# Side-chain replacements in a nanobody against an Aliidongia DUF1488 protein

The target was a DUF1488 domain-containing protein from Aliidongia.

Target sequence: MPIFTFPDDAEWDDELRAVVFSVEVGEYRGQIRVPRSLFQSLLPVSPTPEACVEAFHLERARFEQAVERRIRERRLSPDGNIDLSIADLKQ

Starting nanobody, numbered sequentially along the chain: QVQLQESGGGLVQAGGSLRLSCAASGNISSINAMGWYRQAPGKEREFVAGILGRRTYYADSVKGRFTISRDNAKNTVYLQMNSLKPEDTAVYYCAASLRRSVDTYWGQGTQVTVSS

Here is the predicted structure of the unmutated complex.
Amino acid sequence: MPIFTFPDDAEWDDELRAVVFSVEVGEYRGQIRVPRSLFQSLLPVSPTPEACVEAFHLERARFEQAVERRIRERRLSPDGNIDLSIADLKQ
Amino acid sequence: QVQLQESGGGLVQAGGSLRLSCAASGNISSINAMGWYRQAPGKEREFVAGILGRRTYYADSVKGRFTISRDNAKNTVYLQMNSLKPEDTAVYYCAASLRRSVDTYWGQGTQVTVSS
Repeated sequence: MPIFTFPDDAEWDDELRAVVFSVEVGEYRGQIRVPRSLFQSLLPVSPTPEACVEAFHLERARFEQAVERRIRERRLSPDGNIDLSIADLKQ
Repeated sequence: QVQLQESGGGLVQAGGSLRLSCAASGNISSINAMGWYRQAPGKEREFVAGILGRRTYYADSVKGRFTISRDNAKNTVYLQMNSLKPEDTAVYYCAASLRRSVDTYWGQGTQVTVSS
């Protein structure tokens, strides 16, 4: 059974326009990007950097489970990281 | 599913005040965010104010004039609108998001008209 570790490092990245956080499993180290557009789809509030980070923390487990699923299914982005989409939250 | 019912709209003179209410019913324990949007004729719907978790958020155009609050016992969100201007004239919509859902739920809207 693989062990996923998620450091407490989530933050807003202005260049990526996303909440970014990390995942570690075995030798793999990945950056996860949750784009502002995903939060705009989920939330009835303006997706400011602060709102996006808060929304991530309120449902942290949901985002982490989506990442685990992407990794188990070997569905990484071409750069070896993960860009989450709304489809990833539908389970 | 959640149903949202807005109330409190009406006609008010510039400089006046109005308080909107949005009562939620149905699967309300799943609501993680609620907010207000508005749409003036010929314009895009725009964000006004919202509550996400314990934090409140406001559009720049309404900061200092509008206050959003929540009464958890009544499952109701309020928008207190002070120092109203003609440019605040719009249909105001309540919106909610639920935990573990990708859908946004909308009320039917309530008209606010601010006369000069």

Every structure and binding effect described here was predicted by computation rather than measured.

Step 1. The complex formed by the target and the binder bearing V102→W was likely looser than with the starting design. The replacement put a bulky indole into CDR3. Neither version could be placed reliably on the target, so no contact accounted for the loss, and valine stayed.

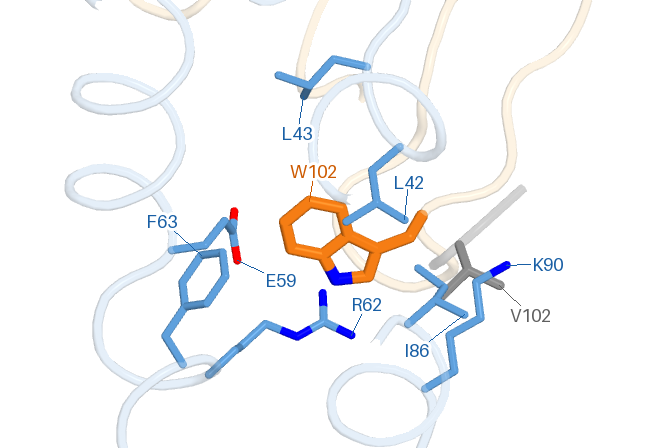
V102→W with target residues including L42, R62 and I86, showing the old side chain in gray, the new one in orange and the target's residues in blue. Here and below, any dashes link polar atoms that lie close in one sampled model; the text counts only contacts that most of the models share.

Step 2. Bearing the L52→V replacement, the binder was predicted to bind less strongly. Valine kept this CDR2 position hydrophobic but shortened its reach. The binding geometry remained uncertain, and leucine was retained.

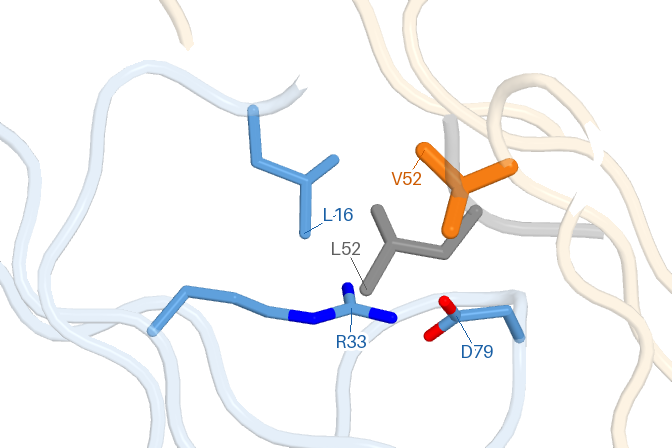
L52→V with target L16, R33 and D79, the old binder superimposed on the new placement.

Step 3. For the Y57→L variant, the prediction was worse binding. This CDR2 position lost its aromatic ring and hydroxyl, but no dependable model showed what either had touched. The replacement was dropped.

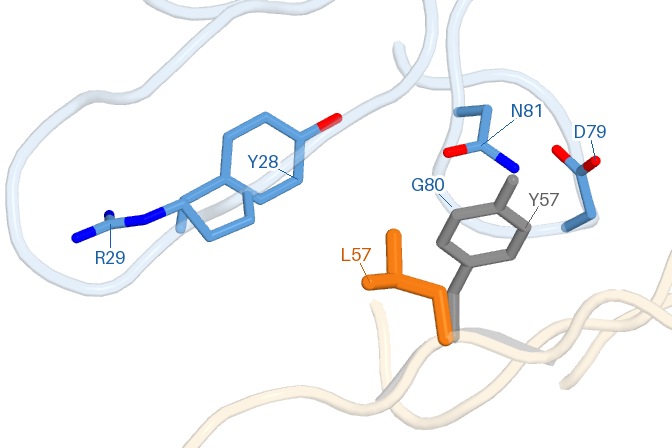
Y57→L with target Y28, R29 and D79, the old binder overlaid on the new placement.

Step 4. The complex between the target and the R100→K variant was computed to be about as tight as with the best design so far. Lysine preserved the positive charge in CDR3, and the model now showed a hydrogen bond from its backbone to target E59. This brought no clear gain, so arginine stayed.

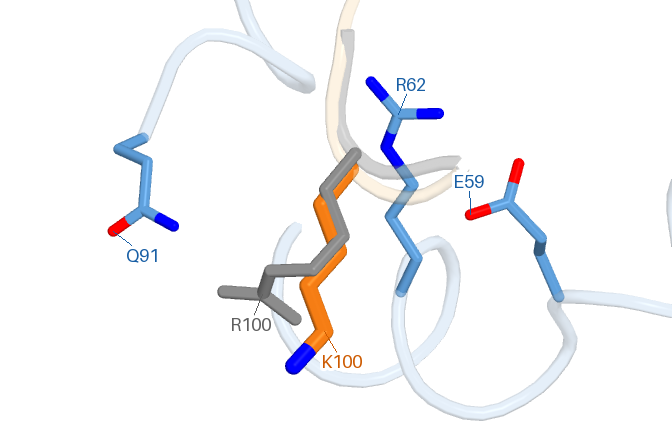
R100→K with target E59, R62 and Q91.

Step 5. Y57→E was likely a setback. The binder's placement was again unresolved, and tyrosine was kept. Since both a hydrophobic and an acidic substitute had fared worse, the ring itself may have mattered.

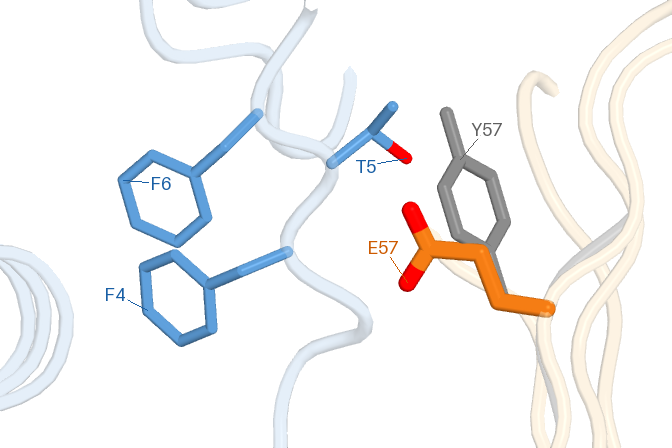
Y57→E with target F4, T5 and F6, the old binder superimposed on the new placement.

Step 6. With the binder bearing G50→E, the complex was likely looser than with the best design so far. A charged side chain appeared at the base of CDR2 where there had been none. No trustworthy contacts were available to explain the result, and glycine stayed.

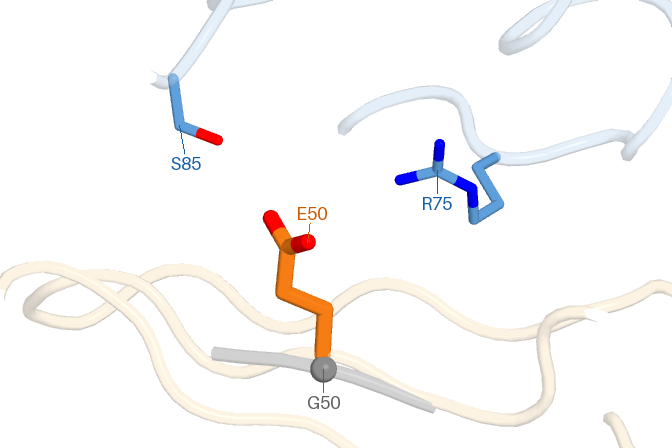
G50→E with target R75 and S85, the old binder overlaid on the new placement.

Step 7. Carrying G53→V, the binder had essentially unchanged predicted affinity. CDR2 seemed to tolerate a branched side chain here, but the arrangement on the target was still unclear, and valine was not adopted.

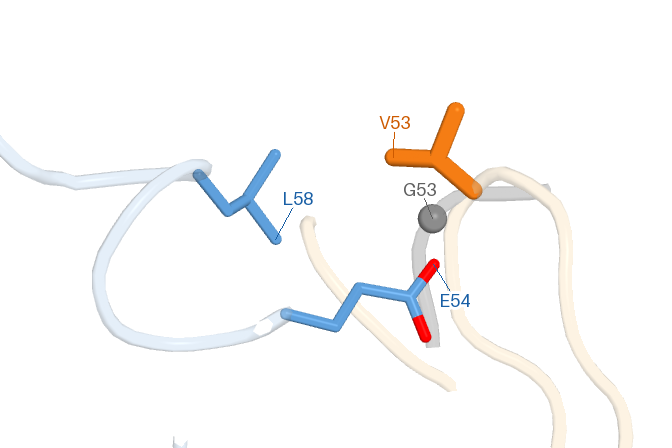
G53→V with target E54 and L58.

Step 8. The G50→H variant was expected to bind worse, and it too lacked a well-defined complex. Histidine and glutamate differ chemically but both add bulk, suggesting that this CDR2 position had little spare room. Glycine was retained.

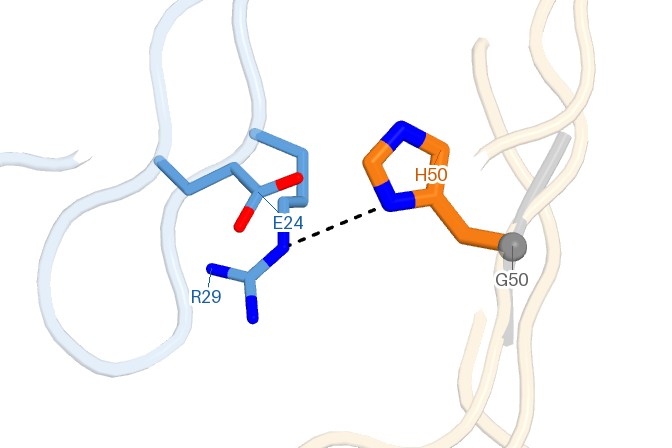
G50→H with target E24 and R29, the old binder superimposed on the new placement.

Step 9. The complex with the A95→H variant was modelled as roughly as tight as with the best design so far. A larger, polar ring at the start of CDR3 left the binding mode unsettled, and alanine stayed.

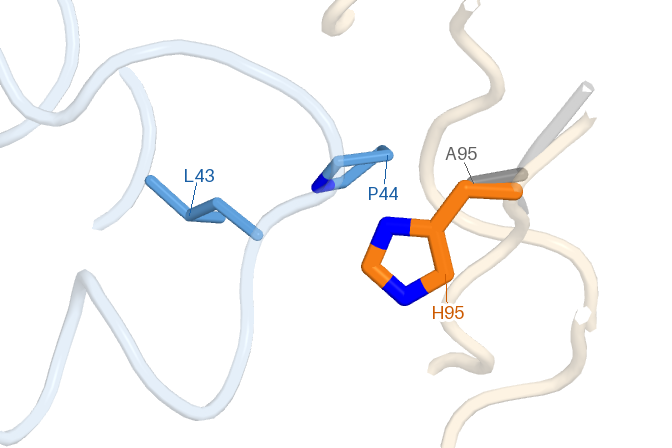
A95→H with target L43 and P44.

Step 10. R100→G likely weakened binding and was discarded. No reliable interface emerged to show why. Given that lysine had been tolerated, losing the whole side chain or making the CDR3 backbone more flexible here may have been costly.

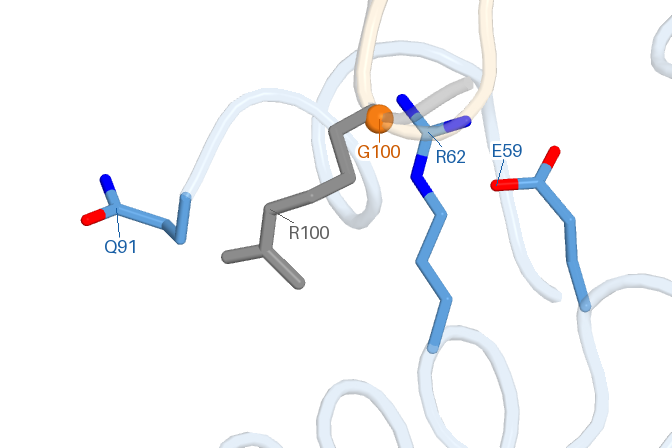
R100→G with target E59, R62 and Q91.

Step 11. The complex formed with the binder bearing S101→G was likely far tighter than with the best design so far. The binder now took up a well-defined position, with the backbone of G101 in CDR3 hydrogen-bonded to target R62. Glycine can adopt backbone angles that serine disfavors, which may have let the loop settle against this helical part of the target. The replacement was carried forward.

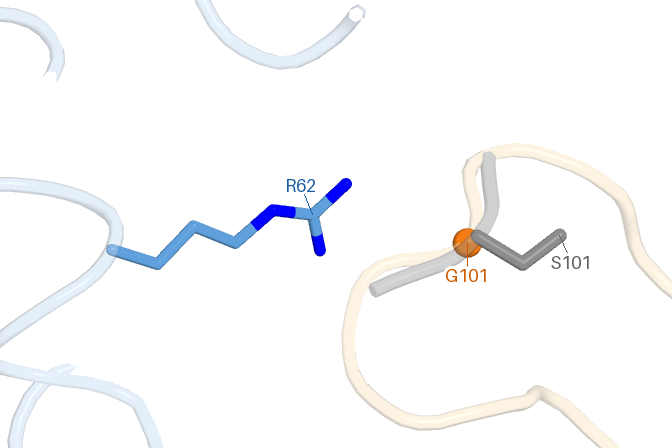
S101→G with target R62.

Step 12. Bearing N32→L, the binder was predicted to bind more strongly. In CDR1, asparagine had only grazed target E59, whereas leucine lay against both L58 and E59. A hydrophobic side chain plausibly suited L58 and the nonpolar stem of the glutamate better than an amide did.

CDR3 contacts changed as well. Binder R99 gained a hydrogen bond to the backbone of target L58 and a salt bridge with E59, and binder R100 gained a hydrogen bond to target Q65, while binder V102 lost contact with target L42. The benefit may therefore have been partly indirect. L32 was kept alongside G101.

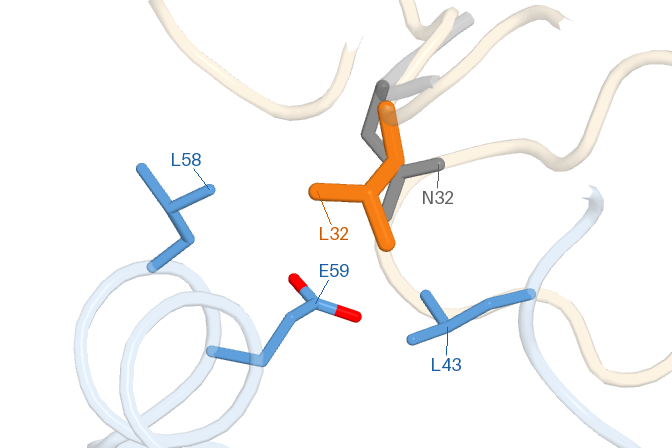
N32→L with target L43, L58 and E59.

Step 13. For the G35→I variant, the prediction was much worse binding. Glycine, at the end of CDR1, had made only marginal contact with target P44, and with isoleucine the binder could no longer be positioned reliably. The branched side chain may have filled space needed by the target's P44 loop. Glycine stayed.

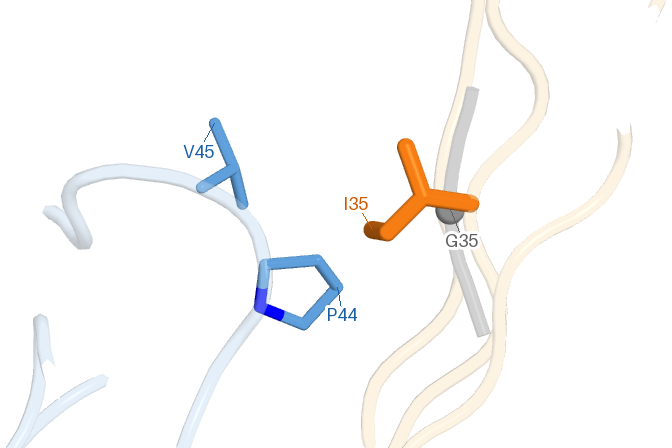
G35→I with target P44 and V45.

Step 14. The complex between the target and the T104→I variant was computed to be tighter than with the best design so far. Threonine in CDR3 had merely brushed target S41, but isoleucine rested on S41, L42 and L43, where a helix gives way to a loop. Trading a hydroxyl for more hydrocarbon probably buried these leucines better. I104 joined L32 and G101.

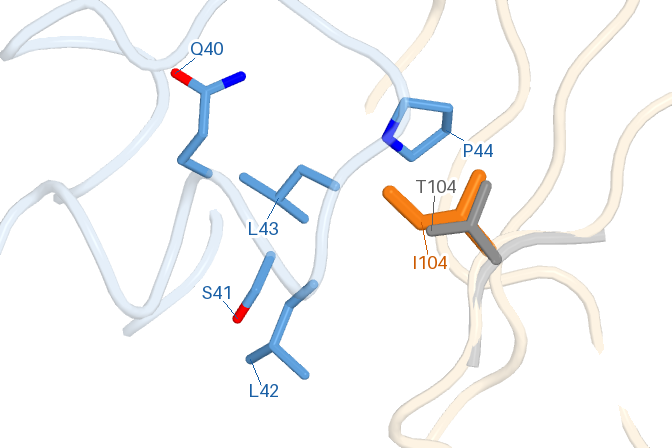
T104→I with target residues Q40 through P44.

Step 15. L52→Y was likely a major setback. The CDR2 leucine had nestled among target L43, V45, A51, E54, A55 and L58, a largely hydrophobic patch between a loop and a helix. With tyrosine, no dependable binding mode remained. Together with the earlier valine result, this suggested a close fit that tyrosine overfilled and valine underfilled. Leucine was retained.

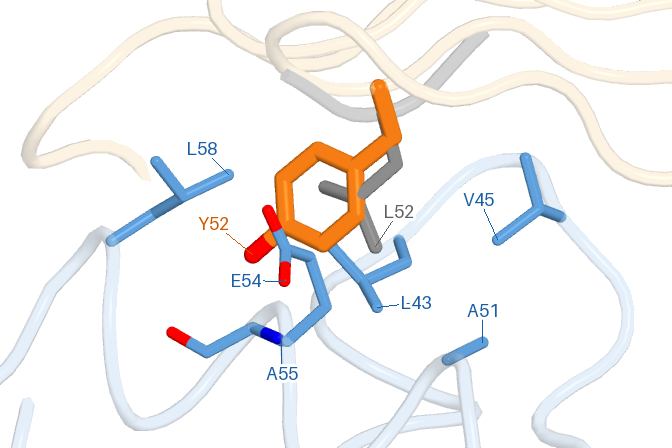
L52→Y with target L43, V45, A51, E54, A55 and L58.

Step 16. With the binder bearing R100→Q, the complex was likely no different in strength from that of the best design so far. Glutamine preserved the CDR3 backbone hydrogen bonds to target E59 and R62 but lost arginine's packing against R62 and its hydrogen bond to Q65. The backbone therefore seemed to matter more than the charge, although the earlier glycine result argued for keeping a side chain. Arginine stayed.

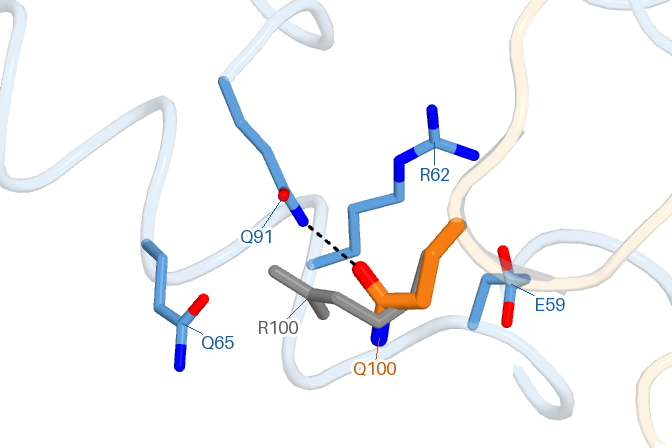
R100→Q with target E59, R62, Q65 and Q91.

Step 17. Carrying I104→L, the binder was expected to bind with about the same strength. This CDR3 side chain kept its contact with target L43 and exchanged S41 and L42 for P44. Hydrophobic coverage here apparently counted for more than the exact branching, and isoleucine was kept.

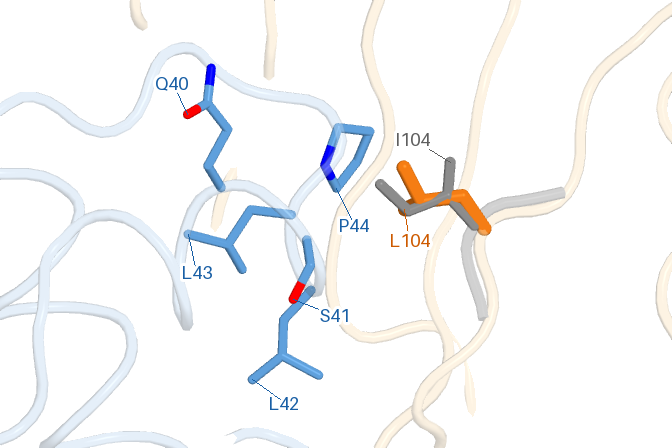
I104→L with target residues Q40 through P44.

The best design overall was N32→L + S101→G + T104→I, which had a confidently modelled interface and was predicted to bind far better than the starting nanobody.

Final sequence: QVQLQESGGGLVQAGGSLRLSCAASGNISSILAMGWYRQAPGKEREFVAGILGRRTYYADSVKGRFTISRDNAKNTVYLQMNSLKPEDTAVYYCAASLRRGVDIYWGQGTQVTVSS

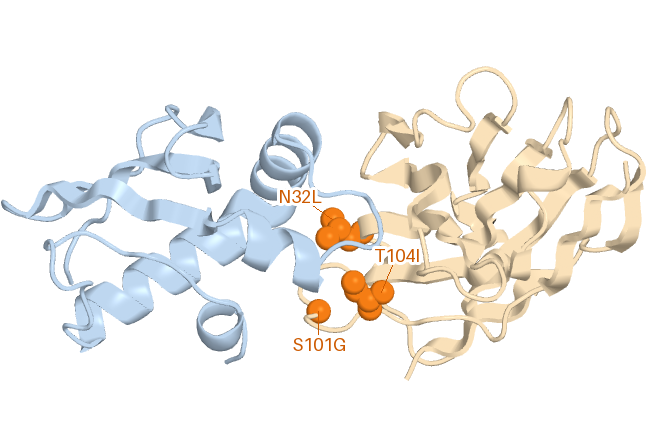
The whole final complex, with the target in pale blue, the binder in pale orange and the side chains that differ from the start as orange spheres.

The predictions favored hydrophobic side chains of moderate size over the target surface around L42, L43, V45 and L58. Binder position 52 did best with leucine, position 32 gained from leucine, and position 104 accepted isoleucine or leucine. Binder A33, Y37 and S97 surrounded target P44, with S97 also hydrogen-bonded to the backbone of L42, while binder F47 covered target V45 and S46. Binder Y57 lay against target A51, and binder V102 met target I86, L89 and K90.

Along the target's helical stretch from E54 to Q65, the models favored polar contacts, especially from the CDR3 backbone at positions 100 and 101 to E59 and R62. Glycine at 101 gave the largest predicted gain, while arginine, lysine and glutamine each served at 100. Binder R55 formed a salt bridge with target E54, and binder R99 bonded to the backbone of target L58, although neither was varied.

The clearest things to avoid, on these predictions, were isoleucine in place of binder G35 and tyrosine in place of L52. Also disfavored, though only in a binder whose placement was uncertain, were bulk at position 50, valine at 52, loss of the tyrosine at 57, glycine at 100 and tryptophan at 102.